Fitting a nanobody to a checkpoint protein from Vairimorpha

A surface that mixes nonpolar strands with charged loops poses a chemical problem: a binder must cover the hydrophobic side chains while compensating any polar groups it strips of water. The target here, a checkpoint protein from Vairimorpha or possibly one domain of it, presents such a surface to a nanobody.

Target sequence: MIVELKNKNIFMSILSIFKNKDKINLSINKDSMLLESIALQKYYINIPNTIFNTSESCNKFTINPKYLYDALILLDTNNFEVNIDQVKVYTSISYIKIPFTLSIHHQYEEILDIYTKFVVTNKVISIFSNMTGLVKYEIEDTKLFIRKIGKEAIEEIEIKKLSFIETGELSFCCSNEWTDIVHPILNFVDNVLFLFSANVLCLQFLFKNEEKIYFEIQVPRSLIE

Starting nanobody: QVQLVESGGGSAQPGGSLRLSCAVSGSNRIPVRMGWFRQAPGKQRELVARIRLSNGETNYADSVKGRFTISRDNGWNTVYLQSNSLKPEDSAVYYCNVELANFALGRDDEYWGQGTQVTVSS

The two are predicted to dock like this:
Amino acid sequence: MIVELKNKNIFMSILSIFKNKDKINLSINKDSMLLESIALQKYYINIPNTIFNTSESCNKFTINPKYLYDALILLDTNNFEVNIDQVKVYTSISYIKIPFTLSIHHQYEEILDIYTKFVVTNKVISIFSNMTGLVKYEIEDTKLFIRKIGKEAIEEIEIKKLSFIETGELSFCCSNEWTDIVHPILNFVDNVLFLFSANVLCLQFLFKNEEKIYFEIQVPRSLIE
Amino acid sequence: QVQLVESGGGSAQPGGSLRLSCAVSGSNRIPVRMGWFRQAPGKQRELVARIRLSNGETNYADSVKGRFTISRDNGWNTVYLQSNSLKPEDSAVYYCNVELANFALGRDDEYWGQGTQVTVSS
């Protein structure tokens, strides 16, 4: 199976989100490519065939994303081949082989029963990154607060200028680590949709310029505290 | 299920105005694009106006530029078409069209309203 990157720049920016992960799952067909990182926080990116080209499909496979990233840079190529047990990044005269790693079976599950949802712009995301680690999202008097709970002090940020689509009571503890991870793609994003269920914060990234990229993060509620 | 609620159609005199609205309900997915298409008897369905909800970018058919204005509400689920300086050739069934992002399948799912009649007297 031959894959050609039509837009290497945006593909490399997407791939760099995962550079500190030891593995990602890939699924590729002629219409789309799905990248998944399945850990405590789950990351899902669907990439359209405007970004890559292939005439075939492959079964889901697992690789170290840093090795793919580094190989595409080192060989300065837009091409890779998916074989039975490896990815081969190549030019006319050279190649790097990246073996598959052990995969974990997983299926995407849509998060249902959303009770609070709102939209923020890509510019407001930097305010969220000021509150790293374990935080609490709270709505009081129709205002959104992000609170970091320490033993001796509570840091608090009021988030202004939100577009509430559906408001309810909100008190949701979770890790905000995703805010640092997504920096490489924020310049391609217009808005981020926050969707709160009882046990999961679902983040959906809305891309600029008619890009049919579908990026979702699922952040579990923290049971501690 | 996804539901589109259209309103605002009816009759007008030439040079008059109508305001169409379309609201999306029954889904947790946010609309990516919303707009209006129209179909006169014996003609193909054609784009009238469309708005990308994330950034507010609009696209109009040449035949309505300067006369029709598409807008959205702050809640991201309702779109309006302000139709001014109406002409007899604007008479058609107007269909709301909505594209919802399907993150599970990595595509946009397209939905159509039932249509609302706009009639401009000749």

All structures and binding outcomes described here are computed, not measured. Numbering is sequential along each chain and follows no antibody scheme. Each round changes the nanobody that is best so far, called the baseline.

Round 1 makes R52E+A101D. In CDR2, R52 forms a salt bridge with target E210 and hydrogen-bonds to the target F207 backbone; in CDR3, A101 rests against target Y214. This binder is predicted to fall far below the baseline. No reliable pose emerges. Repulsion from E210 and burial of an acid against Y214 are both possible causes.

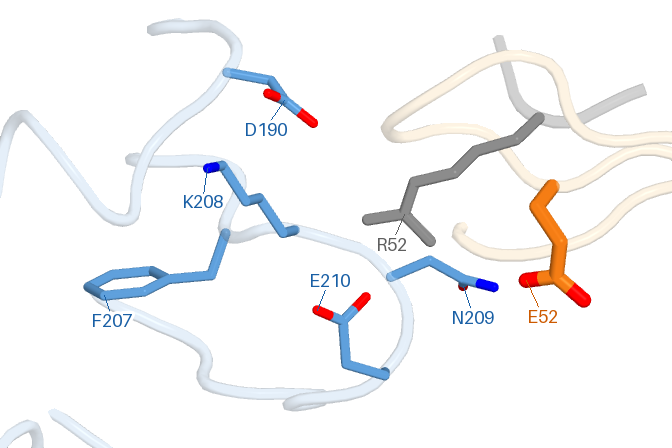
R52E near target D190, F207 and E210, with the old side chain gray, the new orange and target residues blue. Here and below, any dashes link polar atoms that lie close in one sampled model; only those that persist from model to model count as bonds in the text.

Round 2 makes F103T+D108E in CDR3. F103 contacts target N46, Q204, Y214 and F215, while D108 pairs with target K212 and hydrogen-bonds to Y214. The modelled interface is plausibly as stable as before, and the baseline stays. T103 makes little contact, but E108 keeps the salt bridge, and new polar contacts elsewhere may compensate.

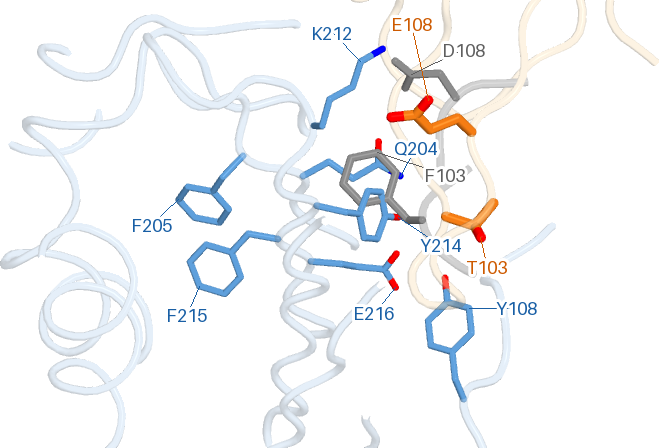
F103T+D108E near target Q204, K212 and Y214.

Round 3 makes I30Y+F103L. In CDR1, I30 lies against target I165, L193 and L206; F103 covers target Q204, Y214 and F215. The predicted standing is level with the baseline, which is retained. In a shifted pose, Y30 reaches target Q204, L206 and Y214, and L103 meets target Y44, Y108 and Y214, apparently an even trade.

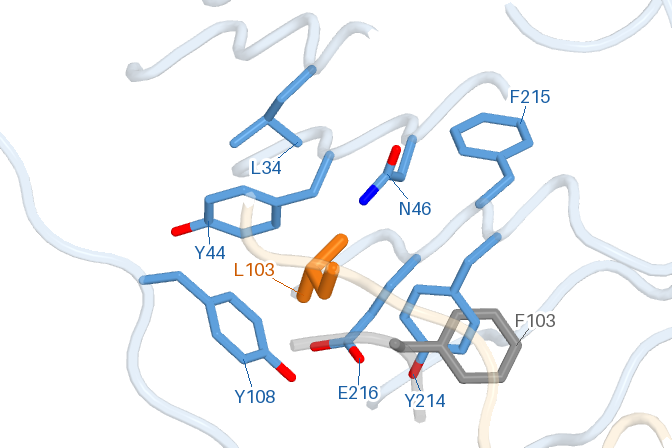
F103L near target Y44, Y108 and Y214.

Round 4 makes N28V+G106L. N28, in CDR1, touches target I114, and G106, in CDR3, grazes target N46 and Y214. This nanobody is expected to underperform the baseline. Neither new side chain finds firm contact, and salt bridges to target E210 and K212 disappear, which may explain the decline.

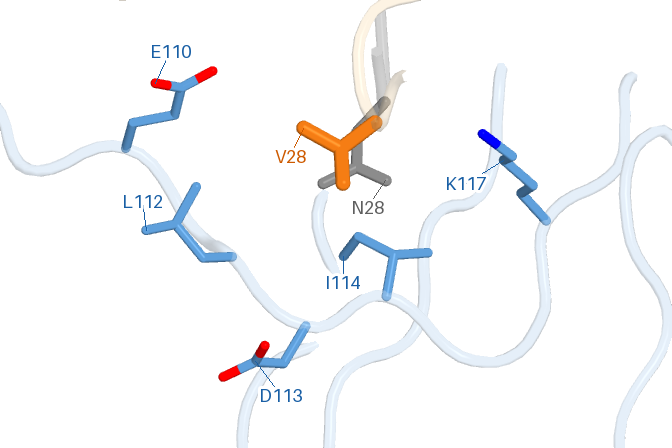
N28V near target E110, I114 and K117.

Round 5 makes S54P+F103D. S54, in CDR2, hydrogen-bonds to target D190, and F103 lies across target Q204, Y214 and F215. The computed interface is about as stable as before, leaving the baseline in place. The pose moves, with P54 against target D190 and L206. D103 keeps a backbone hydrogen bond to target N46 and contact with Y214, perhaps explaining the tolerance.

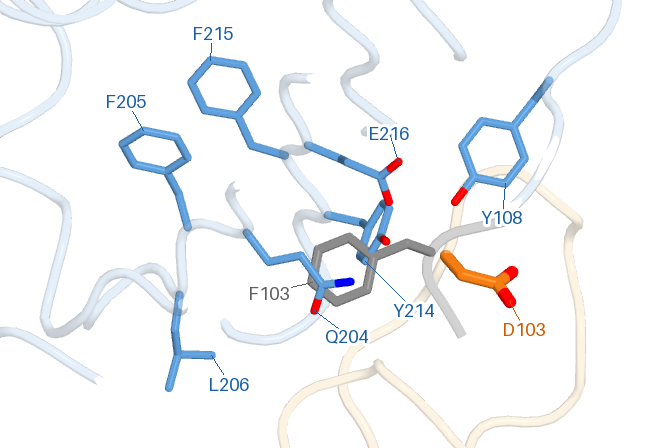
F103D near target Q204, Y214 and F215.

Round 6 makes N28Q+S54G, replacing residues that touch target I114 and D190, respectively. Its predicted standing is above the baseline, and both changes carry forward. Q28 hydrogen-bonds to the backbone of target D113 and I114 and, through its own backbone, to target K117. G54 gives up D190, while binder L53 gains target L206. Glutamine's longer reach probably helps, although the two effects are not separated.

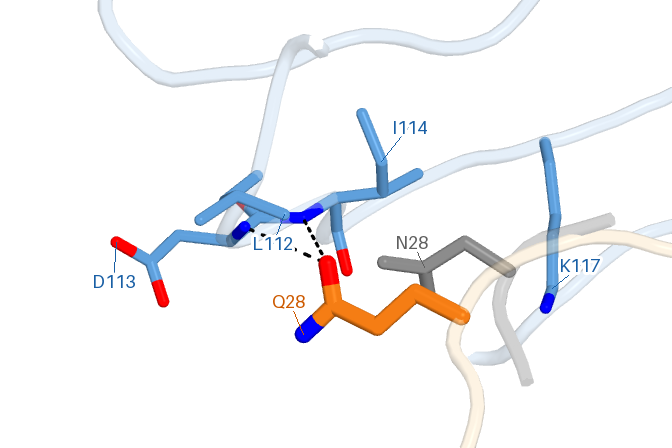
N28Q near target D113, I114 and K117.

Round 7 makes I30D+G106L. I30 now rests on target K117 and L193, while G106 skims target N46 and Y214. The resulting binder is predicted to underperform the baseline greatly. D30 forms a salt bridge with K117, and L106 settles among target L34, Y44, Y108 and Y214, yet binder Q28 loses hydrogen bonds. Placing an acid in largely nonpolar surroundings may outweigh the gains.

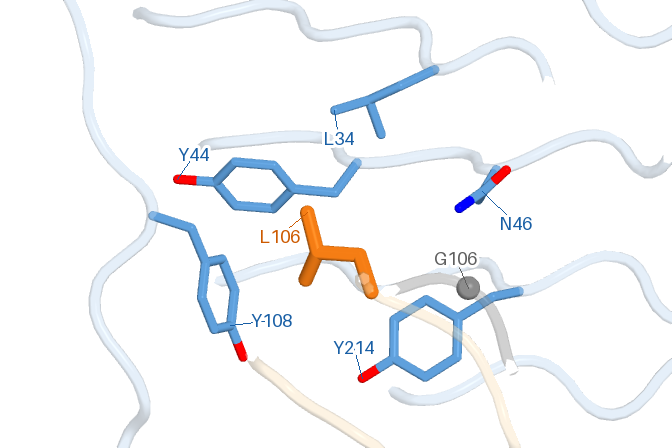
G106L near target L34, Y44, Y108 and Y214.

Round 8 makes Q28N+L105A. Q28 bonds to target D113, I114 and K117, and L105, in CDR3, only brushes target N46. The modelled interface is plausibly less stable. N28 merely touches I114, while A105 is as peripheral as the leucine was. The shorter amide is the likelier cause, though it is not tested alone.

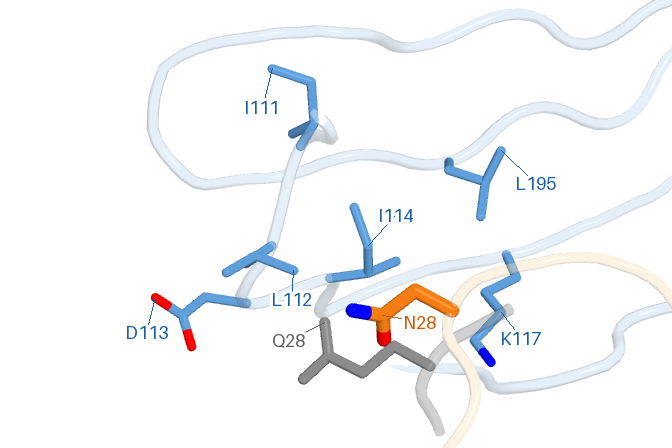
Q28N near target D113, I114 and K117.

Round 9 makes I30A+A104M. I30 contacts target K117 and L193, and A104, in CDR3, contacts target Y108. The predicted standing is below the baseline. M104 adds contacts with target L34 and N46, but A30 offers only a backbone hydrogen bond to target Q204. Lost packing against L193 may contribute.

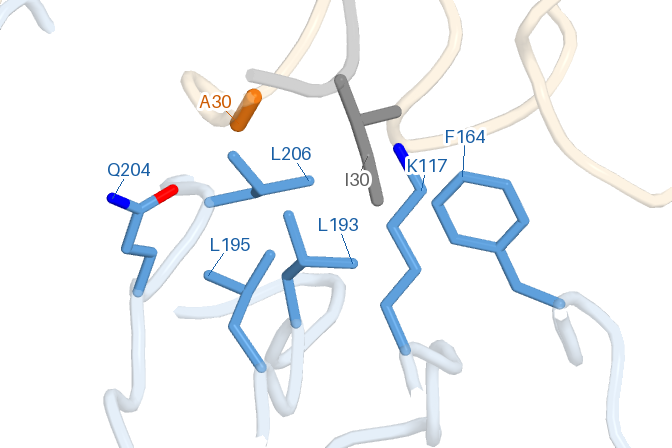
I30A near target K117, L193 and Q204.

Round 10 makes E99Q, at a CDR3 residue that scarcely reaches target K212. This binder is predicted to match the baseline and is not kept. Q99 hydrogen-bonds to target Y214 and the E211 backbone. The pose shifts, and CDR1 exchanges bonds with target D113, I114 and K117 for bonds with target E110, so gains and losses seem to cancel.

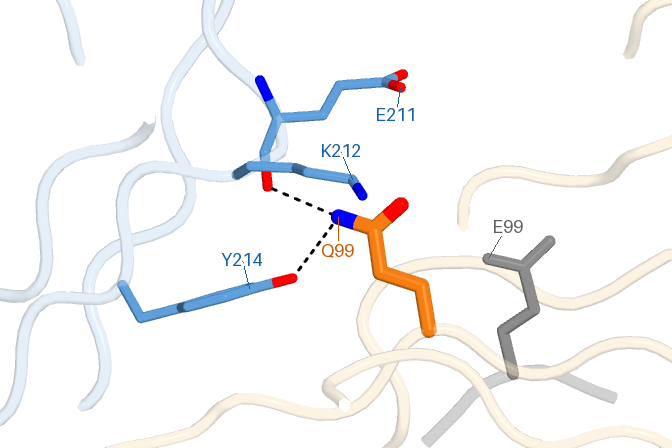
E99Q near target E211, K212 and Y214.

Round 11 makes N102S in CDR3, where the asparagine lightly touches target Y214. The computed interface is plausibly less stable. The S102 backbone bonds to target N46, and CDR1 again shifts toward target E110. These contacts do not clearly explain the decline.

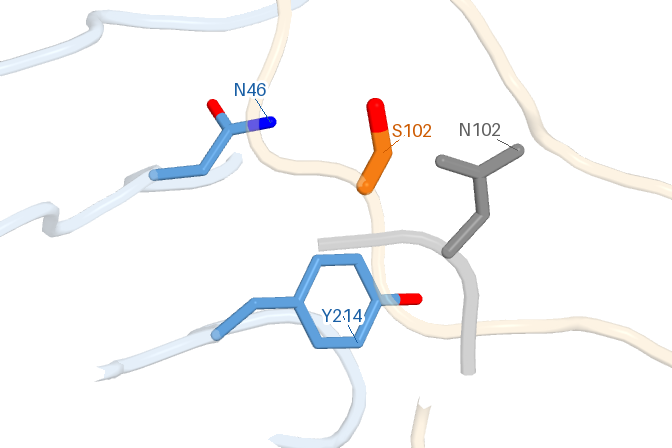
N102S near target N46 and Y214.

Round 12 makes I30M, replacing the isoleucine against target K117 and L193. In predicted standing it surpasses the baseline and replaces it. M30 lies against target L193 and Q204, with a backbone hydrogen bond to Q204. The pose shifts, and binder S27 and Q28 bond to target E110. Similar shifts bring no benefit in rounds 10 and 11, so the advantage probably comes from a flexible nonpolar chain spanning L193 and Q204.

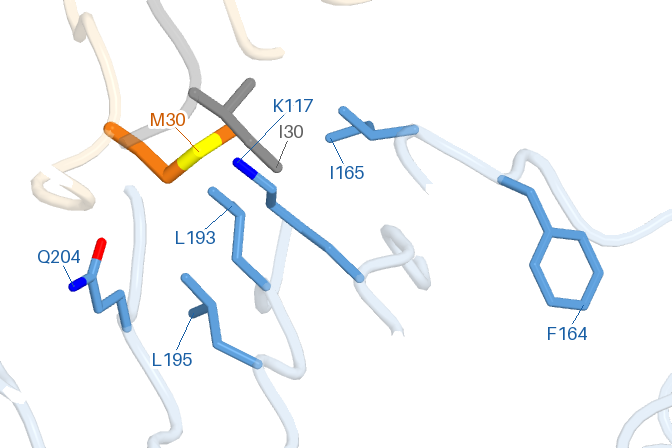
I30M near target K117, L193 and Q204.

Round 13 makes Q28S+A101P. Q28 now bonds to target E110, L112 and K117 and rests on L112 and I114; A101 touches target Y214. This nanobody is expected to bind far worse than the baseline. S28 bonds to target E110 and I111 but loses L112 and K117. P101 retains Y214, while binder E99 and N102 lose interactions with it. Either change could be responsible.

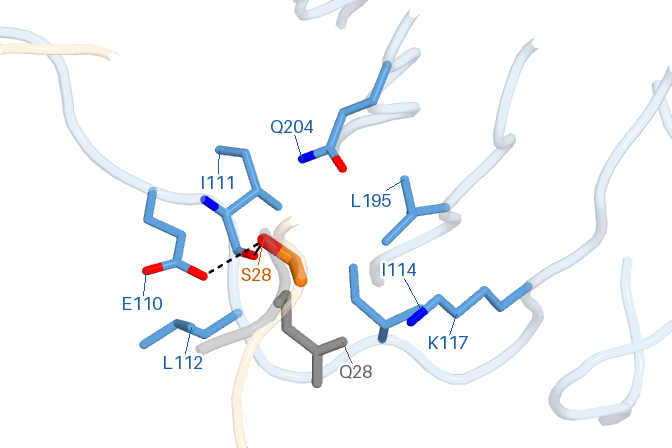
Q28S near target E110, I111, I114 and K117.

Round 14 makes Q28S alone, removing the glutamine that spans target E110, L112, I114 and K117. The modelled interface is plausibly far less stable. S28 hydrogen-bonds only to E110 and the target I111 backbone. Serine appears too short to bridge the loop and K117, consistent with the sparser contacts of asparagine and valine.

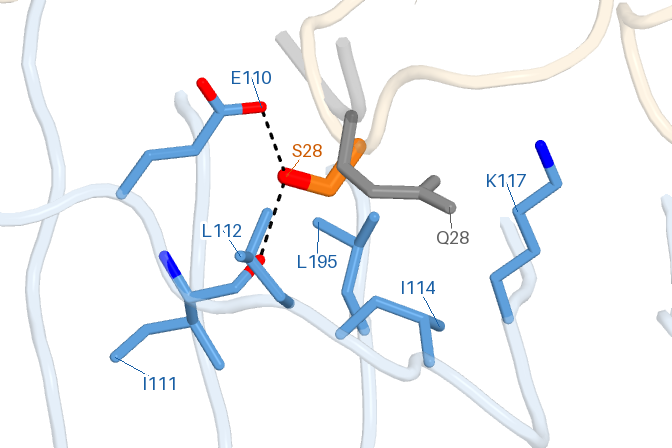
Q28S near target E110, I111, L112 and K117.

Round 15 makes F103M+A104F. F103 contacts target Y108, Q204, Y214, F215 and E216, and A104 also touches Y108. The predicted standing is far below the baseline. M103 hardly engages the target, and F104 finds no additional partner. Losing the ring at 103 may matter in this pose, but earlier baselines tolerate its replacement, so bulk at 104 is also suspect.

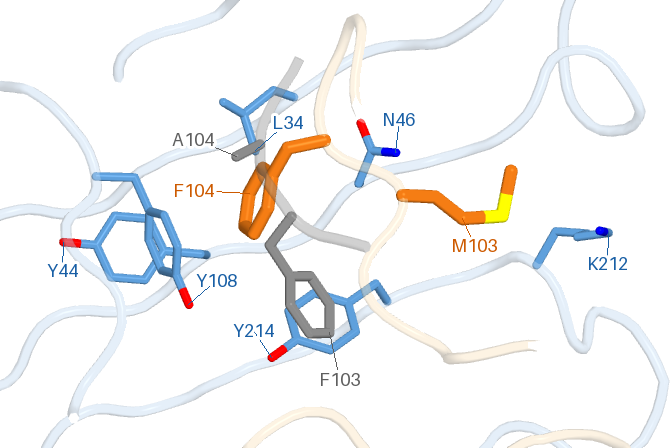
F103M+A104F near target N46, Y108 and Y214, with the old binder laid onto the new pose.

Round 16 makes R33Y+A101P. R33, in CDR1, pairs with target E210 and bonds to the target N209 backbone; A101 sits against target Y214. This binder is predicted to underperform the baseline by a wide margin. Y33 only grazes E210, and P101 stays on Y214. The lost salt bridge may contribute, but its effect cannot be separated from the proline's.

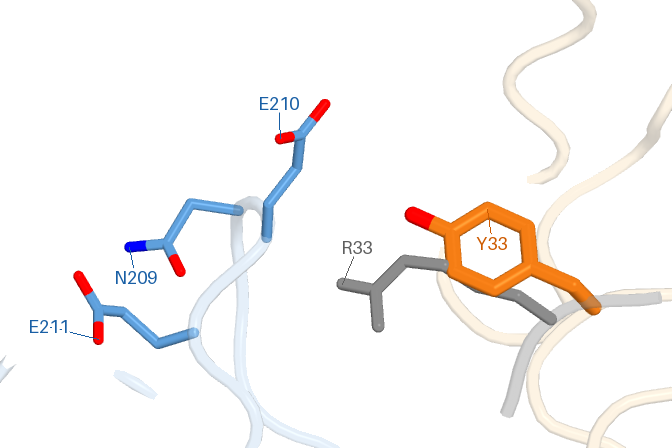
R33Y near target N209, E210 and E211.

Round 17 makes A101P alone, at the alanine touching target Y214. The computed interface is plausibly much less stable. P101 preserves that contact, yet binder S27 and Q28 lose their bonds to target E110 and K117. Proline probably constrains CDR3 in a way that unseats CDR1, and it could by itself account for rounds 13 and 16.

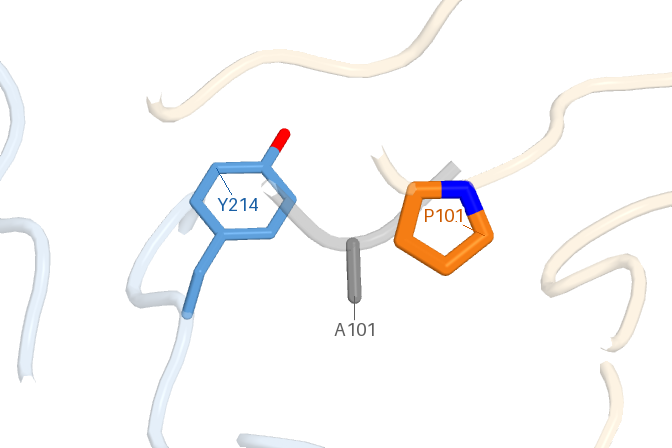
A101P near target Y214.

The best design overall comes from round 12 and carries N28Q+I30M+S54G. It is predicted to bind far better than the starting nanobody, with moderate confidence in the modelled interface.

Final nanobody: QVQLVESGGGSAQPGGSLRLSCAVSGSQRMPVRMGWFRQAPGKQRELVARIRLGNGETNYADSVKGRFTISRDNGWNTVYLQSNSLKPEDSAVYYCNVELANFALGRDDEYWGQGTQVTVSS

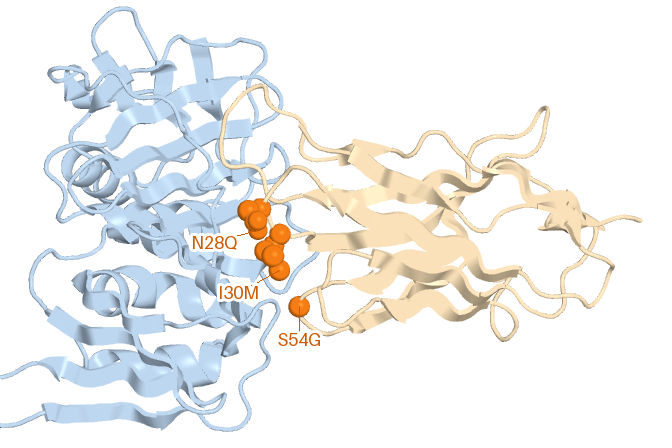
The final complex, with the target pale blue, the binder pale orange and the changes N28Q+I30M+S54G as orange spheres.

The predictions favor a binder whose CDR1 has reach: a long, neutral amide at 28 to link the target's E110–I114 loop with K117, and a flexible nonpolar side chain at 30 against target L193 and Q204. Glycine at 54 accompanies an improvement but is never tested alone. The favored design keeps R33 and R52 opposite target E210 and D190, and framework W76 against target V119 and I165. Its CDR3 surrounds target Y214 with a small A101, N102 and an aromatic F103, although the need for that ring is uncertain.

The predictions argue most clearly against serine at binder position 28 and proline at 101, and less strongly against serine at 102. Aspartate or alanine at 30, acids at 52 and 101, and bulky residues at 104 also fare poorly, though they are tested only in paired changes.